A nanobody against a PTS beta-glucoside porter

The target is a PTS family beta-glucosides porter from Actinomyces, possibly just one domain of it. The site combines a hydrophobic patch on strands and loops with a rim of charged side chains. All structures and binding outcomes here are computed, and none is measured.

Target sequence: MQSAPPPRSAAPTTAGAVGAPAPASAAASFSDEAAADLSVTSPLAGTVVPLEQVKDESFAKGMLGPGIGIEPADGLVVAPFDGTVTVAFPTGHAYGIKAASGVQVLIHVGMDTVKLEGKGFTPRVSKGDVVRRGDVLAEVDLDVIRAAGYETITPVVVTNKKKFGAVDPVASGEVRRGDALLQVTPKES

Starting nanobody, numbered sequentially like the target: QVQLQESGGGLVQPGGSLRLSCAASGRTEDYYAMSWFRQAPGKEREFVAVATRPRPSTFYADSVQGRFTVSRDDAKNTVYLQMNSLKPEDTAVYYCAISRDFVGTGEDAYWGQGTQVTVSS

Computed backbone of the complex, before any changes:
């Protein structure tokens, strides 16, 4: 069974790298291709669920924007596109990223997880950081969340849908980090 | 049980300012987020802003970023929304919510009855 090809690497280096490090402090500009790319890739490996099945009403009813839920298979959270971190709460459970294209995504790891006050969350980025798709945003200990009695389901929502035409889930079942998750359509006129 | 009371709505000209208040009463010690949502006629209720505790953080809808400021007085269990540079698009009923999660309204969230904000010339 053939698997999907791996994501294209922006780095030419093949030596010894382990995981995606926090982005370099040097200013980076986004390519014309990144600025034109409205797609949102999965920040997590796991199982997708309809956003309406998330029990938090503000997510389920789209009050924060359209999107999808992911039940994570592991706690590695990565950037869903090239962009700038607009939100990184000190508790480490929620991240906002604004893409080079202008699409803004909120990733909220688990439910009620603000109450953990950072326990189990290791942020790898801060507000203002420039990231590339696949860069690590956070490492999350899912067992800590579960031991506290909270759900791990993780909404991924587009918070500025009004600047665009549509936001459609394009994944079902299992996803890997970097798989296509949401497709954003440009606003007509 | 928690009860919320909003105040501060009214009529304002474009470019003007208003400050909304929402006081929470009852057992609030387990509620980490106080949020503002709004609903314009014929539209779905949408998120505006949230303030969290005890590690204070704020988050804003893109449409209000830079114009609205949410703040919180934990001693009074009150959240405020300072709204500057108001636009006709900001016309809505503004609702306060308190919840146990970051921005959400979860199963055990409480809502206020809302306060009308109207921005028109």
């Amino acid at each position: 069974m053939q698997s999907a090809p791996p994501p294209r690497s922006a780095a030419p280096t093949t030596a010894g790298a382990v995981g995606a490090p926090a982005p370099a402090s040097a200013a980076a500009s986004f390519s014309d291709e990144a600025a034109a790319d409205l797609s949102v890739t999965s920040p997590l490996a796991g199982t997708v669920v309809p956003l309406e099945q998330v029990k938090d009403e503000s997510f389920a009813k789209g009050m924060l924007g359209p999107g999808i839920g992911i039940e994570p298979a592991d706690g590695l959270v990565v950037a869903p596109f090239d962009g700038t971190v607009t939100v990184a709460f000190p508790t480490g459970h929620a991240y906002g990223i604004k893409a080079a294209s202008g699409v803004q995504v909120l990733i909220h790891v688990g439910m009620d997880t603000v109450k953990l006050e950072g326990k189990g969350f290791t942020p790898r980025v801060s507000k203002g950081d420039v990231v590339r798709r696949g860069d690590v945003l956070a490492e999350v200990d899912l067992d800590v969340i579960r031991a506290a009695g909270y759900e791990t389901i993780t909404p991924v929502v587009v918070t500025n849908k009004k600047k665009f035409g549509a936001v459609d889930p394009v994944a079902s079942g299992e996803v890997r980090r970097g798989d296509a998750l949401l497709q954003v359509t440009p606003k007509e006129s | 049980q928690v009860q919320l009371q909003e105040s501060g709505g009214g009529l304002v000209q474009p470019g003007g300012s208003l400050r909304l208040s929402c006081a929470a009463s009852g057992r609030t010690e387990d509620y980490y987020a106080m949020s503002w949502f709004r609903q314009a006629p014929g539209k779905e209720r949408e998120f505006v802003a949230v303030a969290t505790r005890p590690r204070p953080s704020t988050f804003y809808a893109d449409s209000v970023q830079g114009r609205f400021t949410v703040s919180r007085d934990d001693a009074k269990n009150t959240v405020y929304l300072q709204m500057n540079s108001l636009k006709p698009e900001d016309t809505a009923v503004y609702y306060c919510a308190i919840s146990r999660d970051f921005v959400g309204t979860g199963e055990d969230a409480y809502w206020g009855q809302g306060t009308q904000v109207t921005v028109s010339s």

The binder's CDR3 covers the target's F89, L106 and H108, with CDR2 alongside and the framework against target M63. Each mutant is built on and compared with the incumbent, the best design so far.

F102N changes a CDR3 ring lying against the target's F89, A94, L106 and H108. When it is introduced, the predicted complex is tighter, and the mutant becomes the incumbent. The asparagine touches target F89 and V114 and hydrogen-bonds to H93, while binder V103 picks up target F89 and L106. The gain plausibly comes from giving that histidine a polar partner while keeping the patch covered.

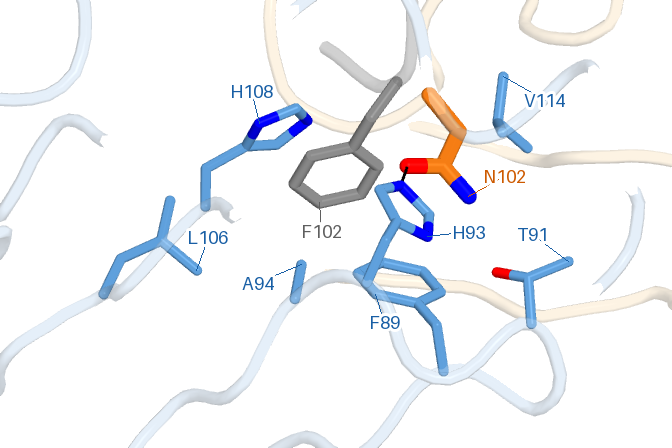
F102N near target F89, H93 and V114, with the old side chain gray, the new one orange and target residues blue. Only one of the repeated predictions is pictured each time, with dashes for its possible hydrogen bonds; the description keeps to bonds found in a majority of the models.

T52N/N102F/E107K changes a CDR2 threonine grazing target F89, the new asparagine, and a CDR3 glutamate beside target K55, D112 and E151. For predicted binding, the combination is detrimental. Binder N52 and F102 both touch target F89, and K107 finds no lasting partner. The hydrogen bond to target H93 disappears, which may explain the decline.

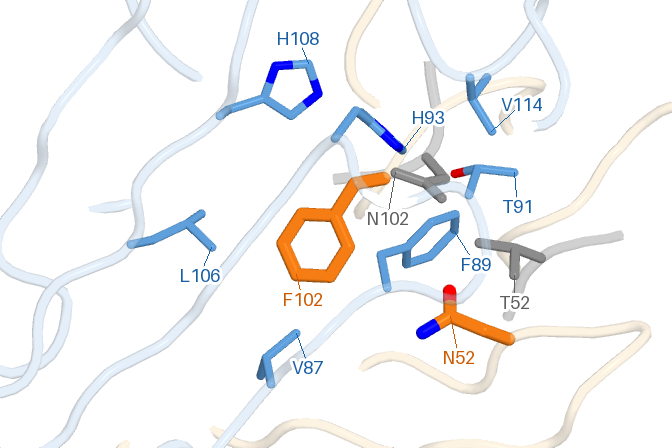
N102F and T52N near target F89, H93 and L106.

G104S/A109R alters a CDR3 glycine brushing the target's D56, S58, F59, L64 and H108, and an alanine with no regular contact. Given these changes, the binder will likely bind far worse. No reliable complex emerges, so contacts cannot explain the result.

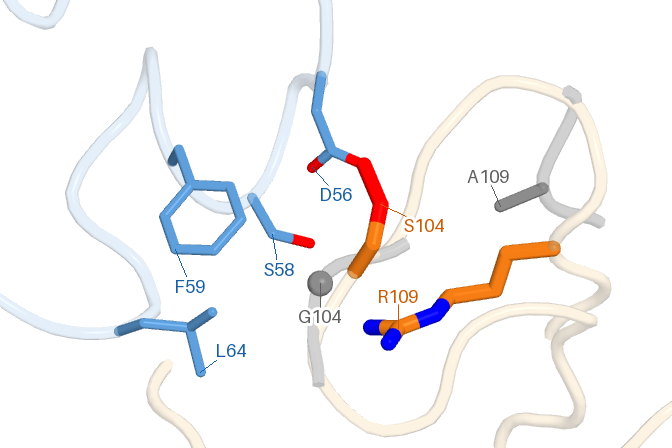
G104S and A109R near target D56, S58, F59 and L64.

Y32H/T105N/G106W replaces a CDR1 tyrosine touching target V114, K115 and E117, and CDR3 residues hydrogen-bonded to target D56, the threonine also to S58. The predicted verdict is strongly destabilizing, with no dependable binding geometry. Tryptophan might distort the loop where glycine fitted, but its effect is not isolated.

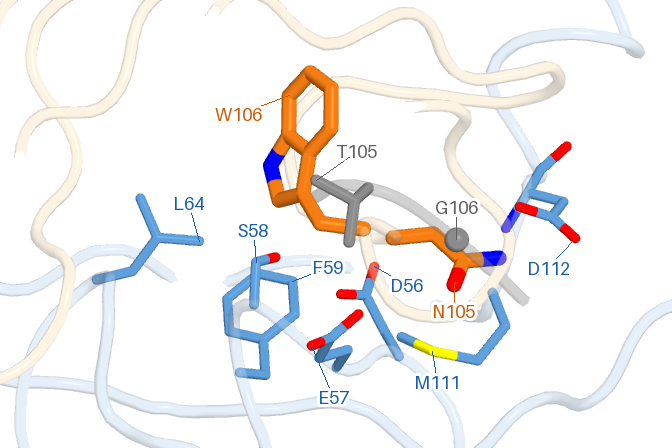
T105N and G106W near target D56, E57 and S58, with the mutant laid onto the earlier pose.

Y32A/N102K/E107Y changes the same tyrosine, the partner of target H93, and the glutamate beside target K55. Predicted affinity falls far below the incumbent's, and the binder's placement is uncertain. A lysine charge may be hard to accommodate at the hydrophobic patch.

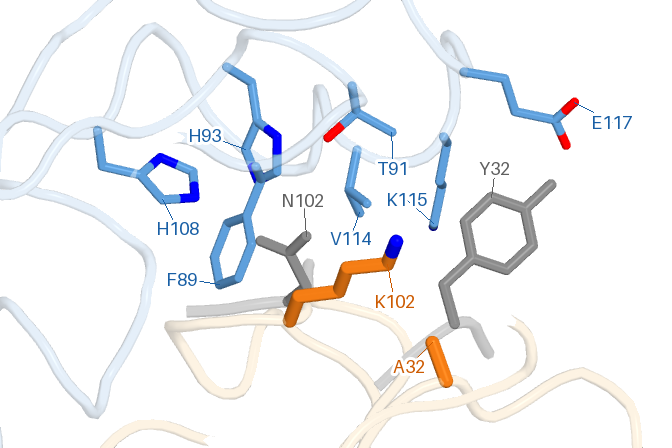
N102K and Y32A near target F89, H93, V114 and K115.

Y32N/S57T/F59L pairs a change at that tyrosine with changes in CDR2, where the serine touches target F89 and P90 and the phenylalanine touches V87, F89 and L106. The set appears inconsequential for predicted binding, and the incumbent stays. Binder N32 loses regular contact, T57 keeps target F89, and L59 keeps target V87. Evidently these contacts can be thinned in this background.

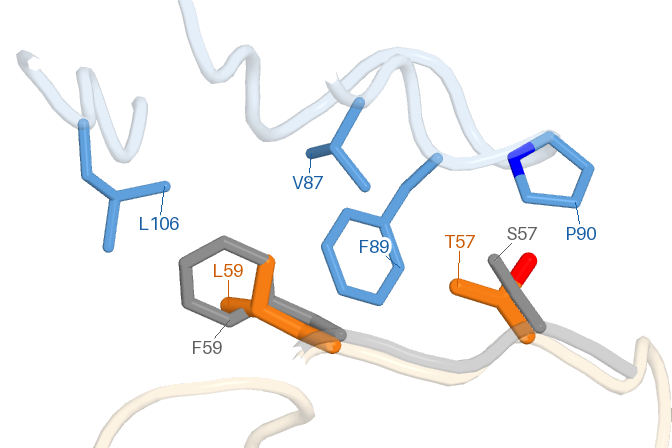
F59L and S57T near target V87, F89, P90 and L106.

D30H/S57P/G104D changes a CDR1 aspartate grazing target K115, the serine by target F89, and the glycine near target D56. The modelled complex is much weaker and has no trustworthy arrangement. Proline could strain CDR2, or the new aspartate could be repelled by target D56.

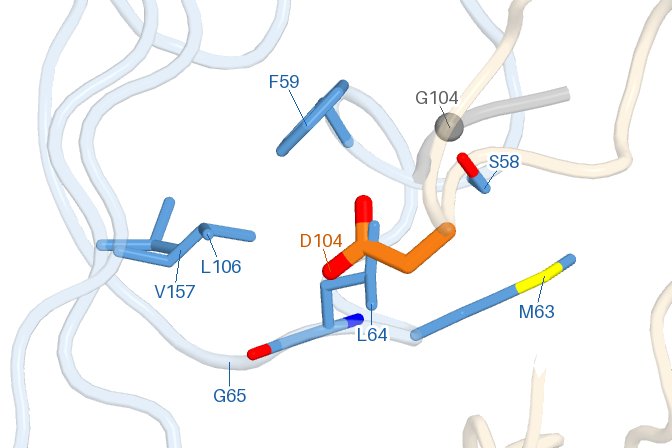
G104D near target S58, F59 and L64, with the mutant laid onto the earlier pose.

Y32G/R55H/S57R changes that tyrosine and serine along with a CDR2 arginine hydrogen-bonded to the backbone of target P90 and E117. As far as predicted binding goes, this is very harmful, leaving no credible docking. Histidine probably lacks arginine's reach, though the other changes could matter as much.

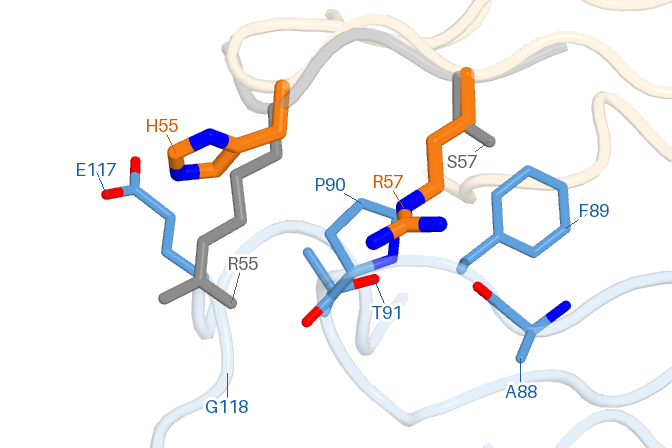
R55H and S57R near target F89, P90 and E117, with the mutant laid onto the earlier pose.

V103A/A109R shortens the valine against target F89, L106 and H108 and lengthens the contact-free alanine. This binder is expected to bind much worse. Its position is unresolved, though the valine's contact with the patch may be needed in this incumbent.

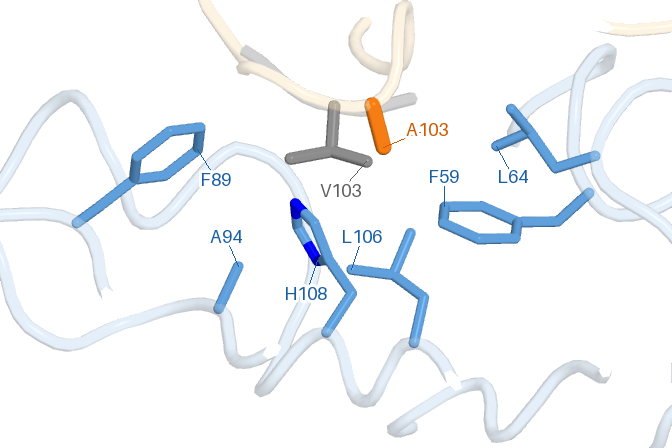
V103A near target F89, L106 and H108.

R100I/V103F/G106K changes a CDR3 arginine near the like charge of target K115, the same valine, and the glycine bonded to target D56. The computed verdict is strongly destabilizing. Binder I100 touches target D112 and K115, F103 spreads over target F59, L64, L106 and H108, and K106 approaches target K61. Repulsion between those lysines and lost contacts elsewhere may outweigh the added hydrophobic contact.

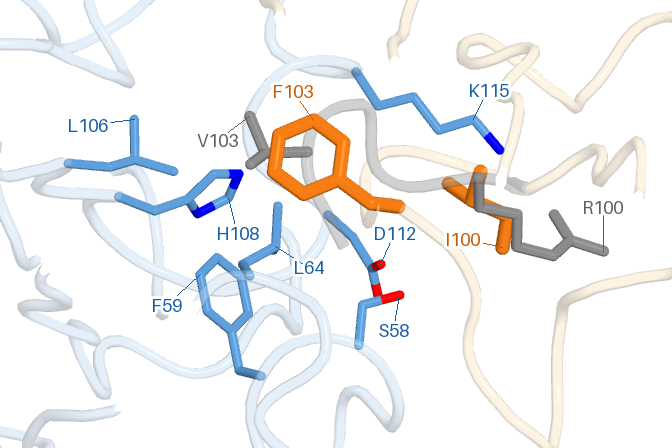
V103F and R100I near target F59, L64, D112 and K115, with the old binder laid onto the new pose.

T52E/N102F/G104S changes the threonine grazing target F89, the asparagine bonded to target H93, and the glycine brushing target D56. Predicted affinity rises, and all three changes enter the incumbent. Binder E52 now hydrogen-bonds to target H93, F102 covers target F89, A94, L106 and H108, and S104 makes only light contact. Binder R100 also gains a salt bridge to target D112. Glutamate seems to take over the polar job, freeing position 102 for a ring, though no single change can claim the credit.

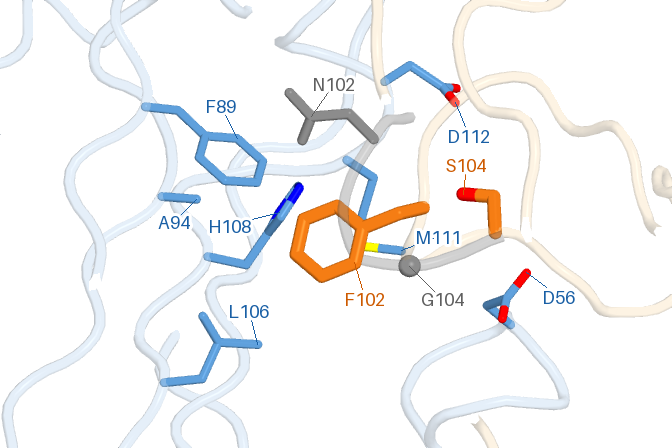
N102F and G104S near target D56, F89, L106 and H108.

Y32K replaces the tyrosine that rests on target V114, K115 and E117 and hydrogen-bonds to E117. It appears very detrimental to predicted binding. The lysine forms a salt bridge with target E117 but loses K115, and binder R100 loses its bridge to target D112. Since asparagine was tolerated in an earlier combination, the trouble may be positive charge near target K115, more than the missing ring.

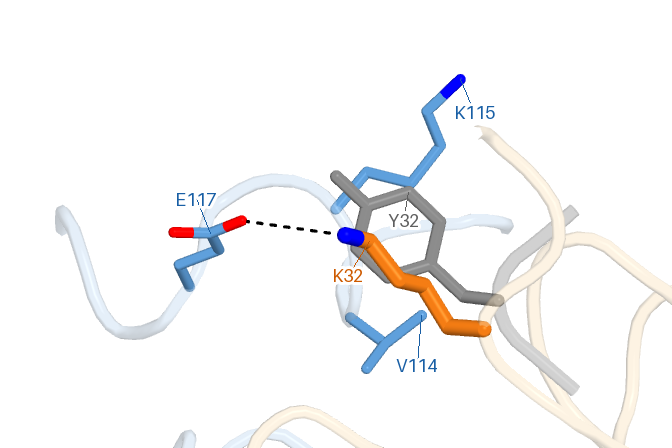
Y32K near target V114, K115 and E117.

R100F replaces the arginine paired with target D112. With it, the predicted complex is far weaker and cannot be placed reliably. Phenylalanine cannot form a salt bridge and probably suits this charged rim poorly.

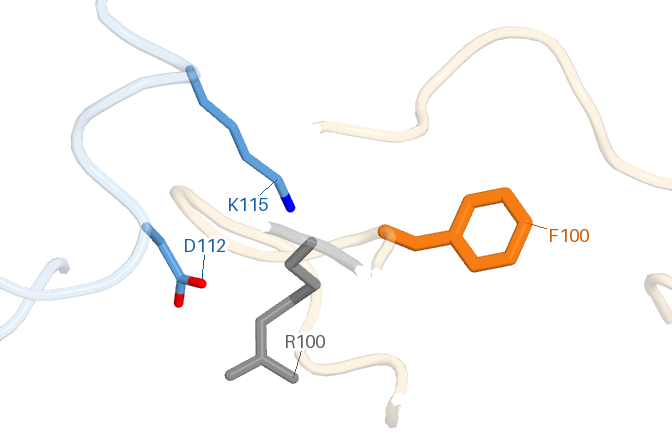
R100F near target D112 and K115, with the mutant laid onto the earlier pose.

T58S/V103P/G106I changes a CDR2 threonine grazing target F89, the valine now against target F59, L64, H108 and M111, and the glycine bonded to target D56. For modelled binding, the set is severely detrimental, and no convincing complex forms. Proline and isoleucine both restrict the backbone and may disturb CDR3.

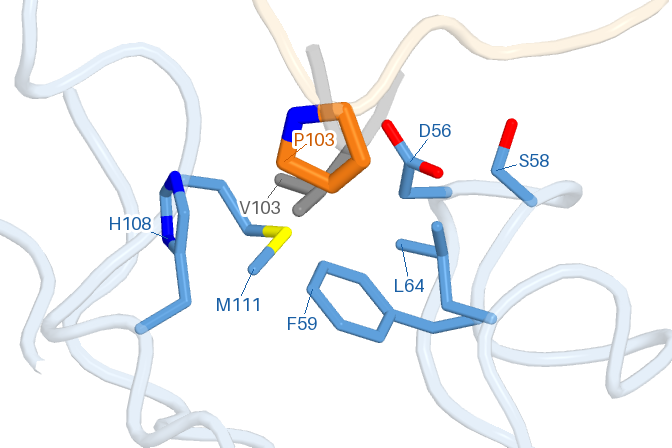
V103P near target F59, L64, H108 and M111.

R55F/D101N changes the arginine on target P90 and a CDR3 aspartate that touches target V114 and hydrogen-bonds to the backbone of D112. The binder will likely bind far worse. Binder F55 still touches target P90 and N101 hydrogen-bonds to target D112, but the salt bridge from binder R100 disappears. Removing a like charge beside target D112 does not rescue the mutant, perhaps because the aspartate organizes this loop.

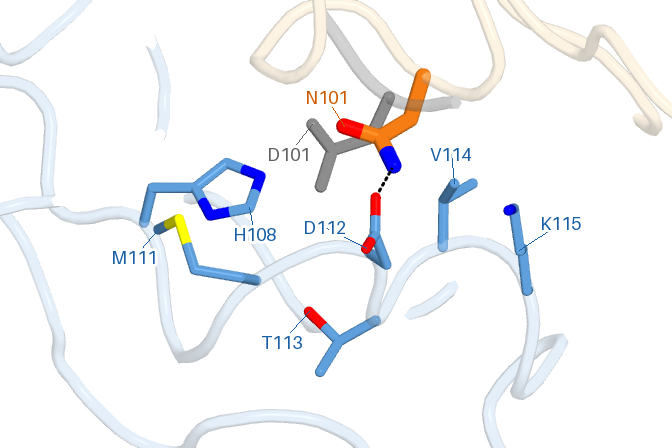
D101N near target H108, D112 and V114.

V103A/A109R returns on the present incumbent, where the valine touches target F59, L64, H108 and M111 and the alanine has no steady partner. The predicted verdict is strongly stabilizing, and both changes are kept. Binder A103 makes a backbone hydrogen bond with target D112, while R109 forms a salt bridge with target D56 and a hydrogen bond with S58. Binder D30 also pairs with target K115. The same changes fared badly earlier, so the background matters: perhaps F102 now covers the patch, letting a smaller neighbor settle closer.

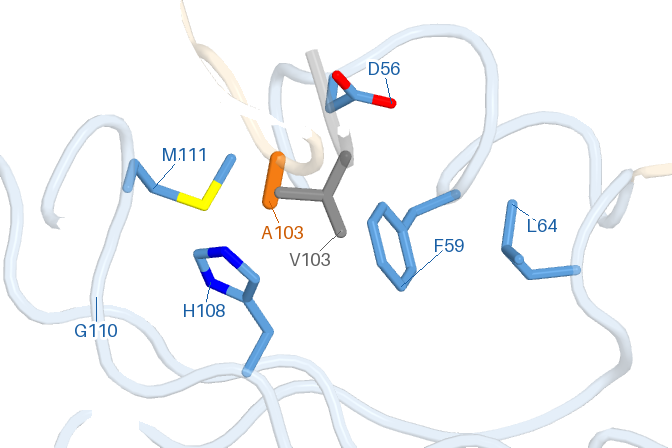
V103A near target F59, H108 and M111.

This mutant is the overall best, carrying T52E/V103A/G104S/A109R, with position 102 back to phenylalanine. Its modelled interface is confident, and it is predicted to bind far better than the starting design.

Final sequence: QVQLQESGGGLVQPGGSLRLSCAASGRTEDYYAMSWFRQAPGKEREFVAVAERPRPSTFYADSVQGRFTVSRDDAKNTVYLQMNSLKPEDTAVYYCAISRDFASTGEDRYWGQGTQVTVSS

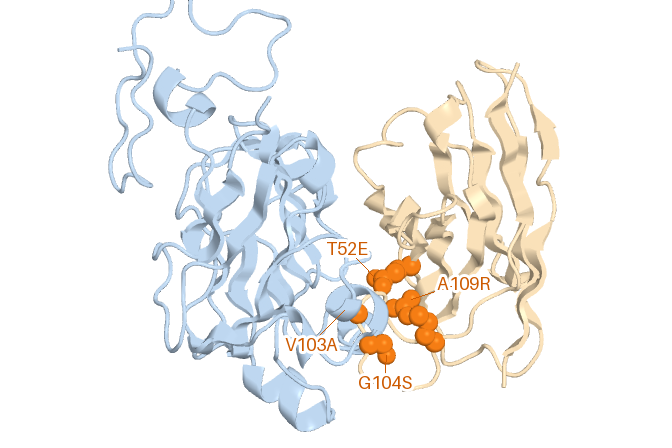
The whole final complex, with the target pale blue, the binder pale orange and side chains differing from the start as orange spheres.

The predictions favor hydrophobic cover for the target's F59, L64, L106 and H108, supplied by binder F102 with a small A103, together with a hydrogen-bond partner for target H93, here binder E52. On the rim, they favor acidic binder residues at 30 and 101, facing target K115 and the backbone of D112 to V114, and arginine at 109 facing target D56. Binder S104 and T105 add hydrogen bonds to target D112. The framework, never varied, rests on target M63 and pairs with K162 and K163.

The predictions disfavor lysine at binder position 32 and phenylalanine at 100. Less certainly, because they came only in combinations, they disfavor bulky residues at 106, proline at 57 or 103, and replacing binder R55 or D101. Above all, they favor judging changes in context, since the same pair can give opposite outcomes in different backgrounds.